The target was a response regulatory domain-containing protein from Flavobacteriaceae.

Target sequence: MPTKEPGHYVLLTDDNTYFVEYLLGHLELSPSIHQAMVFEDNETAFNFQKYLREKCNLVTSVNTFID

Starting minibinder sequence: SRRAVERRLHRLVLALLKDPGSEGIKREFANAVLNFLAGRFRVNKRLAREIKRRARRFLDQILEIAGYGRSRSLFAPLVRPFVRKSERFVRAQQ

The two are predicted to dock like this:
């Protein structure tokens, strides 16, 4: 894992959708980056990426989001 | 208000992360969710039990996510969507 870097990070799927939420067994995605869950550092985003891959088989990339 | 309950629930999540086995914190969280929704919707005993069960499932998920890394910033963005989903669930039961 790279060193923790602060910022704004989102999780992008292969279908050009963004991870919005995964709660109580329900996965929500949106084509709008403004709906995306935003992570405040890269380490947290990578940990959640692993969580989603293991729990929902959701493959994502960790991308920076510049508001 | 919704913002006040979201802040209280967030504080309870952070407290739970420091004491993951606490039934007292889990009960307080579930009761806070129930009280918020019962103030806005008609909630019978069956629905109250469902609200508390969903709140406890949310906390189980929080503890599972914490196993991947513990950041205070991660859990703040989970509480608001949980409250919104809980409102939608109860509204659908009206």
């Amino acid at each position: 894992m790279p060193t923790k870097e602060p910022g704004h990070y989102v999780l992008l799927t292969d279908d050009n959708t963004y991870f919005v939420e995964y709660l109580l067994g329900h996965l929500e995605l949106s084509p709008s980056i403004h709906q995306a869950m935003v992570f405040e550092d890269n380490e947290t985003a990578f940990n959640f990426q692993k969580y989603l891959r293991e729990k929902c088989n959701l493959v994502t990339s960790v991308n920076t989001f510049i508001d | 208000s919704r913002r006040a309950v979201e802040r209280r629930l967030h504080r309870l999540v952070l407290a739970l992360l420091k004491d993951p086995g606490s039934e007292g914190i889990k009960r307080e969280f579930a009761n806070a969710v129930l009280n918020f929704l019962a103030g806005r919707f008609r909630v019978n005993k069956r629905l109250a039990r469902e609200i508390k069960r969903r709140a406890r499932r949310f906390l189980d998920q929080i503890l599972e996510i914490a196993g991947y890394g513990r950041s205070r910033s991660l859990f703040a963005p989970l509480v608001r969507p949980f409250v919104r989903k809980s409102e939608r669930f109860v509204r659908a039961q009206q």

Every structure and every effect on binding described here was predicted by computation, not measured.

## Mutant 1: L74→A

In helix 4 of the binder, L74 lay against target F39, T44 and F48. Shortening it to alanine was computed to be strongly unfavorable. A74 reached only T44, and binder Y68 lost its backbone hydrogen bond to target N47. A methyl group was probably too small to cover the aromatic patch.

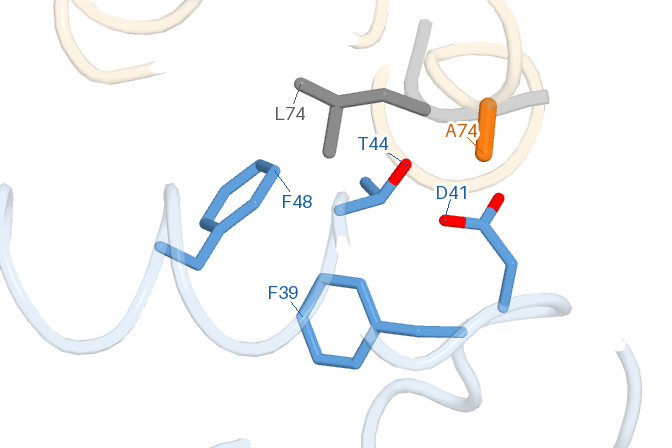
Binder L74→A, with the old side chain in gray, the new one in orange, and target F39, D41, T44 and F48 in blue. Throughout, dashed lines are the polar contacts of just the one model drawn; the description keeps to bonds found in a majority of the models.

## Mutant 2: P77→V

Binder P77, also in helix 4, only grazed target M37 and V38. With valine there the modelled interface improved, and this mutant became the running best. V77 settled against M37. Better nonpolar contact may have been responsible, as may the removal of a proline, which lacks the backbone NH used in helical hydrogen bonding.

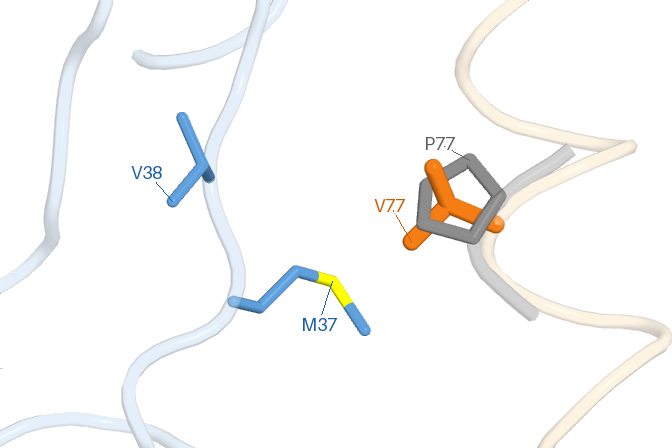
Binder P77→V beside target M37 and V38.

## Mutant 3: Q61→Y and K85→T

Binder Q61, in helix 3, hydrogen-bonded to target Y51 and to the backbone of Y22 and L24, while resting on L23. Binder K85, in helix 4, formed a salt bridge with target E21 and also touched L23. The double mutant ranked far lower than the running best. It could not be placed reliably on the target, so its contacts were unknown. Both substitutions removed groups that had made polar interactions, and either could have been to blame.

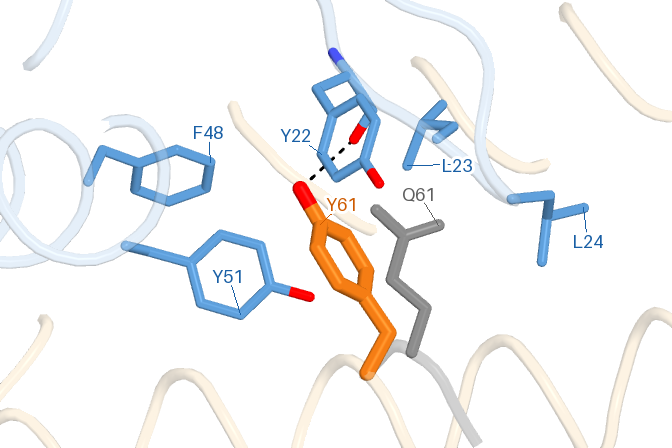
Binder Q61→Y with target Y22, L23, L24, F48 and Y51.

## Mutant 4: S71→A and S73→K

The binder's loop residue S71 touched target T44, and its helix 4 residue S73 brushed target E40. Replacing both was expected to hurt binding. K73 gained a salt bridge with E40, but A71 made no lasting contact. Binder L78 also shifted from target M37 to F48, and contacts with target N47 and L23 were lost. The new charge pair apparently did not offset these losses, although neither substitution was tested alone.

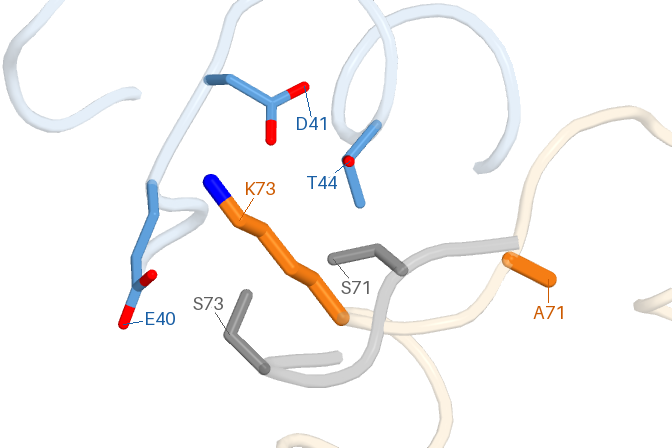
Binder S71→A and S73→K near target E40, D41 and T44.

## Mutant 5: R57→L and Q61→Y

In binder helix 3, R57 leaned on target L24, while Q61 linked the target's Y22 and L24 backbone to its Y51. The modelled interface deteriorated sharply when both were replaced. L57 scarcely reached L24, and binder F82 lost contact with it. Y61 lay against target Y22, L23 and Y51 but kept only the hydrogen bond to the Y22 backbone. Tyrosine probably could not reproduce the bonding of the glutamine amide, though R57→L may have contributed.

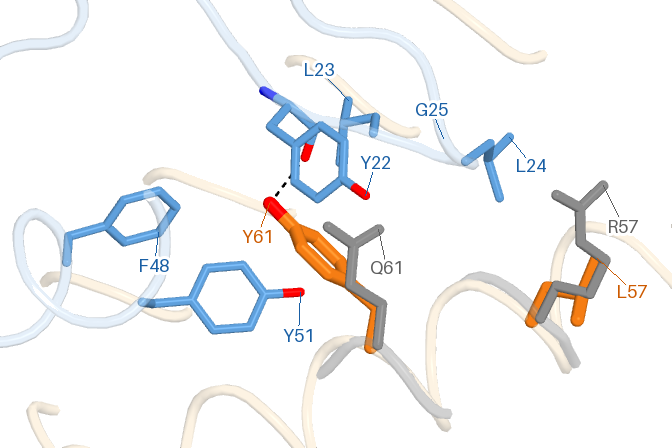
Binder R57→L and Q61→Y with target Y22, L23, L24 and Y51.

## Mutant 6: E64→D

Binder E64, in helix 3, lay along target Y51 and K55 and formed a salt bridge with the lysine. The aspartate mutant ranked about level with the running best and was not kept. D64 retained the salt bridge and the Y51 contact but no longer nestled against K55. With small gains and losses elsewhere, a shorter side chain of the same charge seemed sufficient.

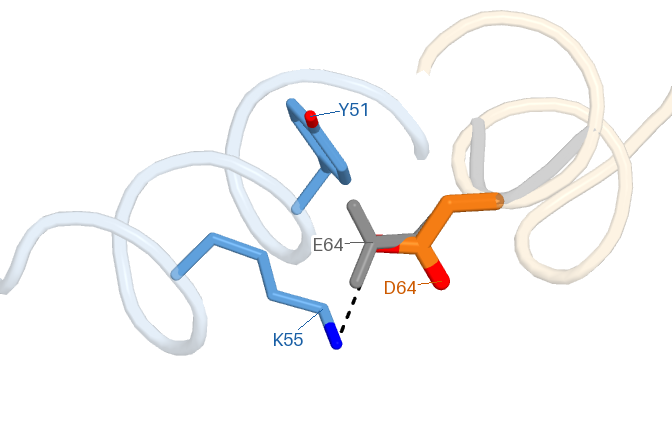
Binder E64→D beside target Y51 and K55.

## Mutant 7: Q61→F

Here binder Q61, with its hydrogen bonds to the target backbone and Y51, was replaced alone. Phenylalanine was computed to be highly unfavorable. Its ring touched target Y22, L23, F48 and Y51 but made no hydrogen bonds. Other contacts rearranged, with binder L74 leaving target F39, for example. The likely cost was covering polar backbone groups without giving them a partner, which added nonpolar contact did not repay.

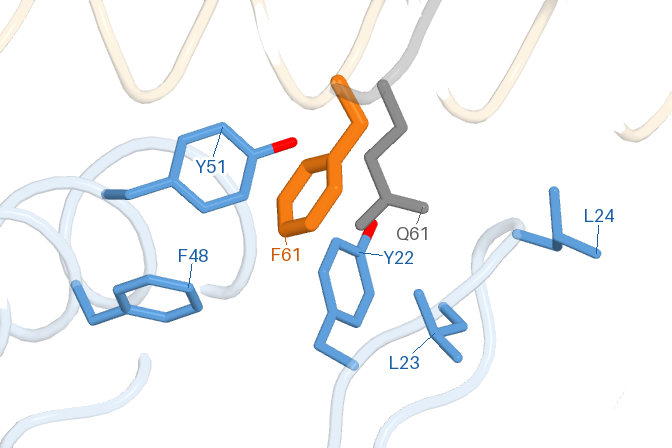
Binder Q61→F among target Y22, L23, L24, F48 and Y51.

## Mutant 8: L78→W and P81→L

In binder helix 4, L78 touched target M37 and P81 touched target L23. Enlarging both made little difference to predicted binding, and the running best stood. W78 spread across target Y22, L23, M37 and F48, whereas L81 made only glancing contacts. Binder Q61, Y68 and L74 each lost some packing, so the tryptophan's gains may have been cancelled elsewhere.

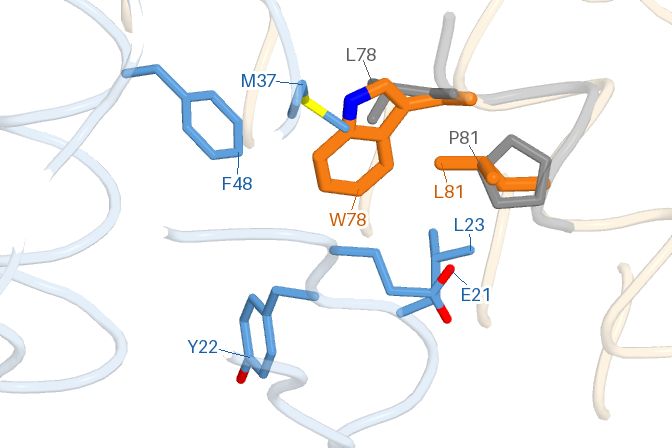
Binder L78→W and P81→L with target E21, Y22, L23, M37 and F48.

## Mutant 9: F82→I

The ring of binder F82, in helix 4, rested on the target loop residue L24. Isoleucine was expected to hurt binding severely. I82 only skimmed target L23, and binder R54 also lost hold of L24. Hydrophobicity alone was apparently insufficient, since the shorter, β-branched side chain lacked the ring's reach and shape.

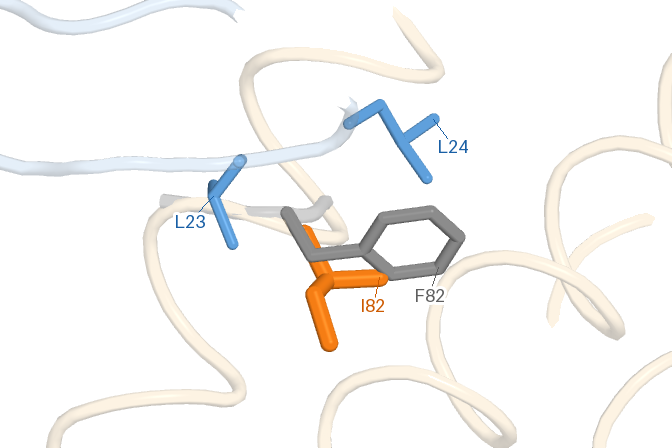
Binder F82→I near target L23 and L24.

## Mutant 10: E64→F and V77→M

Binder E64 paired with target K55 and touched Y51, while binder V77 sat against target M37. Together these substitutions ranked far below the running best. No trustworthy bound arrangement emerged, so contacts could not explain the result. Phenylalanine could not have kept the salt bridge, but its effect was inseparable from the methionine's.

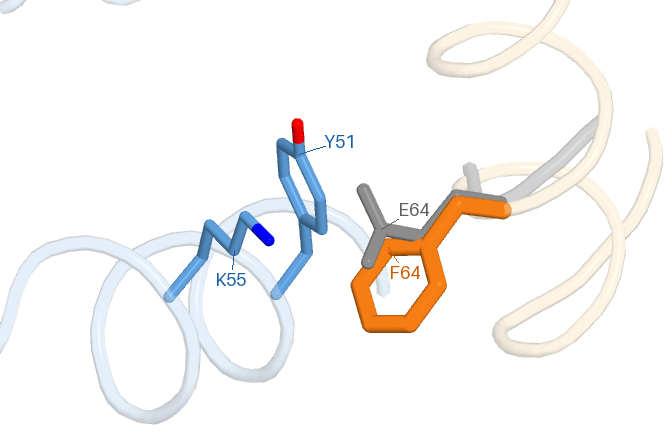
Binder E64→F with target Y51 and K55.

## Mutant 11: R56→Y and R57→E

Of these neighboring arginines in binder helix 3, R56 had no persistent target contact and R57 lay on target L24. Their replacement was computed to be favorable, and both substitutions joined V77 in the running best. Y56 still made no stable contact, and E57 still lay on L24.

The differences appeared elsewhere. Binder S71 and the backbone of R70 gained hydrogen bonds to target N47, as did the backbone of binder R72 to target T44. Meanwhile binder Y68 lost its backbone bond to N47, and binder Q61 lost its L23 contact and L24 hydrogen bond. Reduced positive charge on an arginine-rich helix may have helped, but the local contacts offered no explanation, and neither substitution could be credited alone.

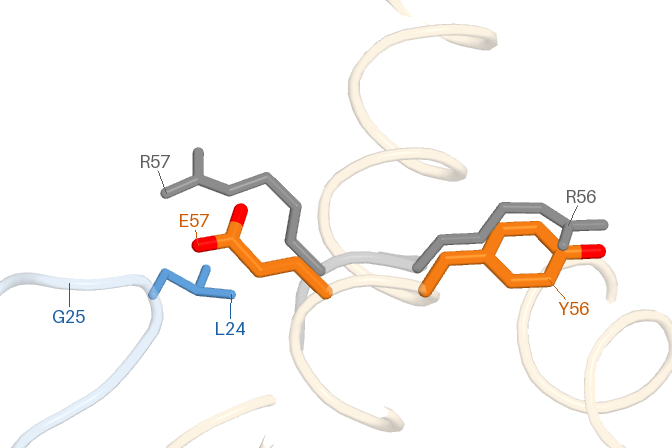
Binder R56→Y and R57→E near target L24 and G25.

## Mutant 12: K85→L

Binder K85 formed a salt bridge with target E21 and now lay across both L23 and L24. With leucine in its place, the modelled interface deteriorated. L85 preserved the nonpolar contacts and lost only the salt bridge, which suggested that the lysine's charge was useful.

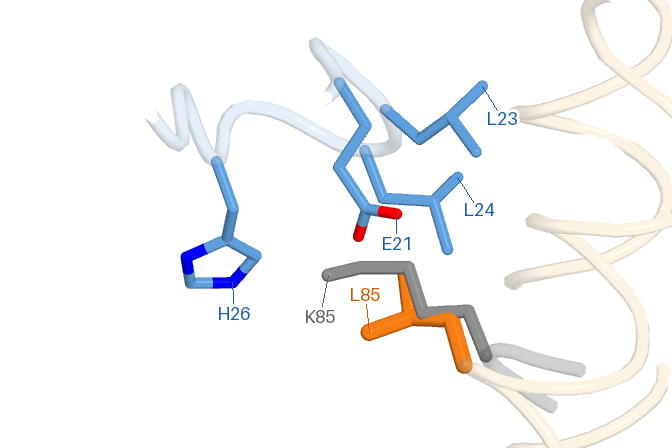
Binder K85→L with target E21, L23, L24 and H26.

## Mutant 13: Y68→K

Binder Y68, in helix 3, fitted against N47, K50, Y51 and E54 of a target helix and hydrogen-bonded to E54. The lysine mutant ranked much lower. Although it might have paired with E54, K68 found no stable partner, and neighboring binder contacts with target Y51, N47 and T44 disappeared. The broad ring and its hydroxyl had probably anchored this part of the interface.

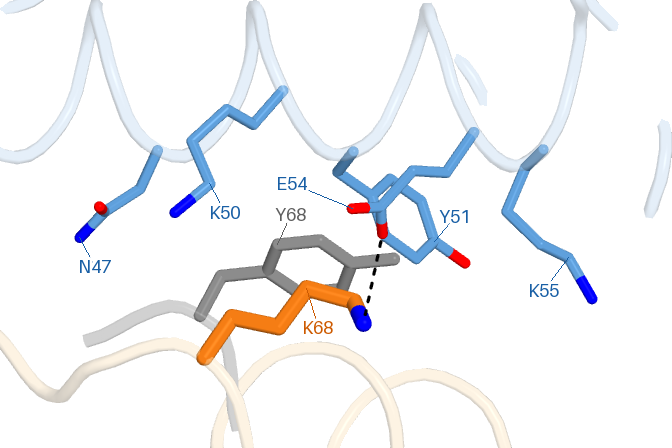
Binder Y68→K beside target N47, K50, Y51, E54 and K55.

## Mutant 14: P81→H

In the running best, binder P81 made only faint contact with target E21, L23 and M37. Histidine was expected to help binding and was carried forward. H81 fitted against target V20, E21 and M37 and hydrogen-bonded to E21. Binder Q61 recovered its L23 contact and L24 bond, and binder E64 gained a hydrogen bond to target Y51, although several contacts with target N47 lapsed. Being both flat and polar, the imidazole probably suited this mixed surface.

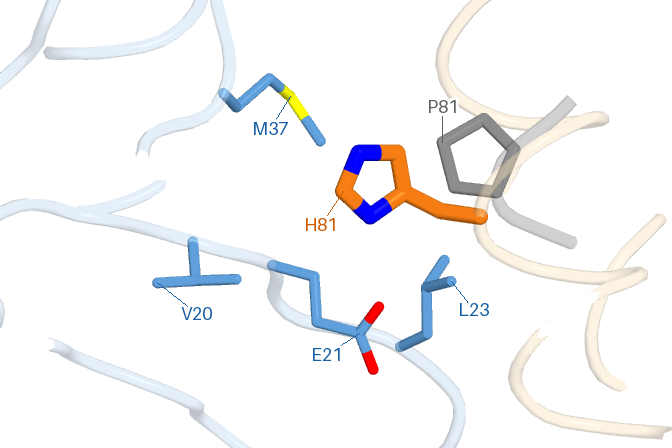
Binder P81→H with target V20, E21, L23 and M37.

## Mutant 15: Q61→H

Binder Q61 once again joined the target's Y22 and L24 backbone to its Y51. Histidine at this position was computed to be unfavorable. H61 merely brushed L24 and Y51, and binder H81 and F82 also lost contacts. Polarity alone did not suffice, perhaps because a rigid ring could not put its donor and acceptor where the flexible glutamine did.

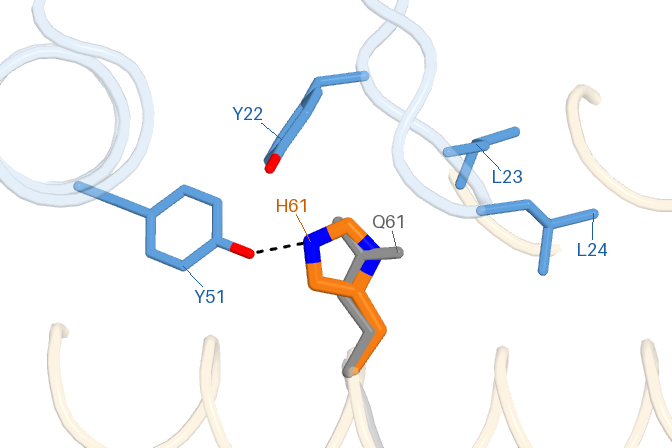
Binder Q61→H among target Y22, L23, L24 and Y51.

## Mutant 16: S73→E

Binder S73 rested against target E40. Glutamate left the modelled interface about as good as before and was not adopted. E73 hardly met E40, and binder H81 loosened from target V20 and E21. The like charges may have avoided a penalty by staying apart.

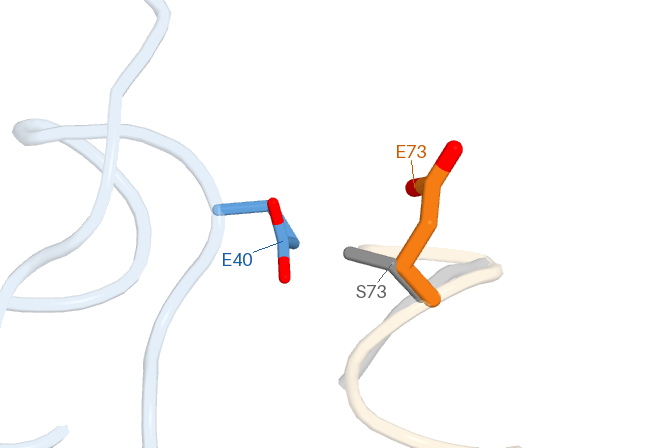
Binder S73→E beside target E40.

## Mutant 17: R88→E

Binder R88, in helix 4, formed a salt bridge with target E21. Reversing its charge was computed to be roughly neutral, and the running best was retained. E88 had no lasting target contact, and the packing of binder H81 and K85 loosened. The bridge may have been dispensable because K85 still paired with E21.

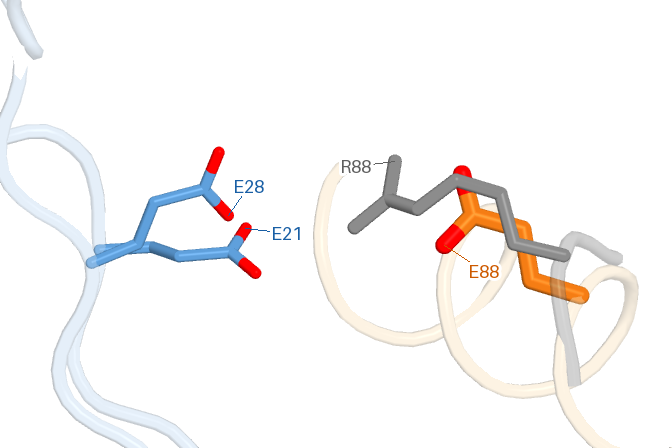
Binder R88→E near target E21 and E28.

## Mutant 18: R88→N

The same binder arginine, paired with target E21, was changed to an uncharged amide. This was expected neither to help nor to hurt appreciably, and it was not kept. N88 did not engage the target, and binder H81 lost contact with target V20. The result again suggested that R88 contributed little.

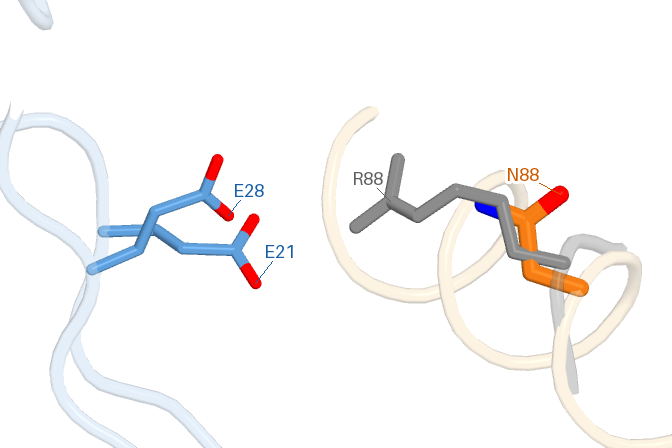
Binder R88→N near target E21 and E28.

## The final design

Mutant 14 was the best overall. It carried R56→Y, R57→E, P77→V and P81→H, ranked far higher than the starting design, and had a confidently predicted interface.

Final sequence: SRRAVERRLHRLVLALLKDPGSEGIKREFANAVLNFLAGRFRVNKRLAREIKRRAYEFLDQILEIAGYGRSRSLFAVLVRHFVRKSERFVRAQQ

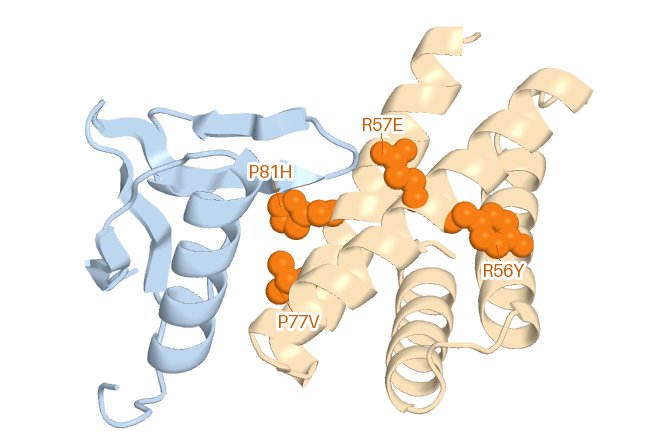
The final complex, with the target in pale blue, the binder in pale orange, and the side chains changed by R56→Y, R57→E, P77→V and P81→H as orange spheres.

## What the predictions favored

On binder helix 3, the predictions favored glutamine at 61, where it hydrogen-bonded to the target backbone and Y51, and tyrosine at 68, against the target helix. Either acidic residue served at 64, opposite target K55. Binder Y56 and E57 were favored as a pair, for uncertain reasons.

On binder helix 4, they favored leucine at 74 to reach target F39 and F48, phenylalanine at 82 to cover target L24, and lysine at 85 to pair with target E21. Two weakly engaged prolines were better replaced, by valine at 77 against target M37 and by histidine at 81 against target V20, E21 and M37. Binder position 73 tolerated glutamate, and position 88 tolerated losing its salt bridge.

The substitutions to avoid were rings at 61, a small side chain at 74, the nonaromatic replacements tried at 68 and 82, and loss of the charge at 85. Added bulk or an extra salt bridge did not reliably improve predicted binding when established contacts were lost along the way.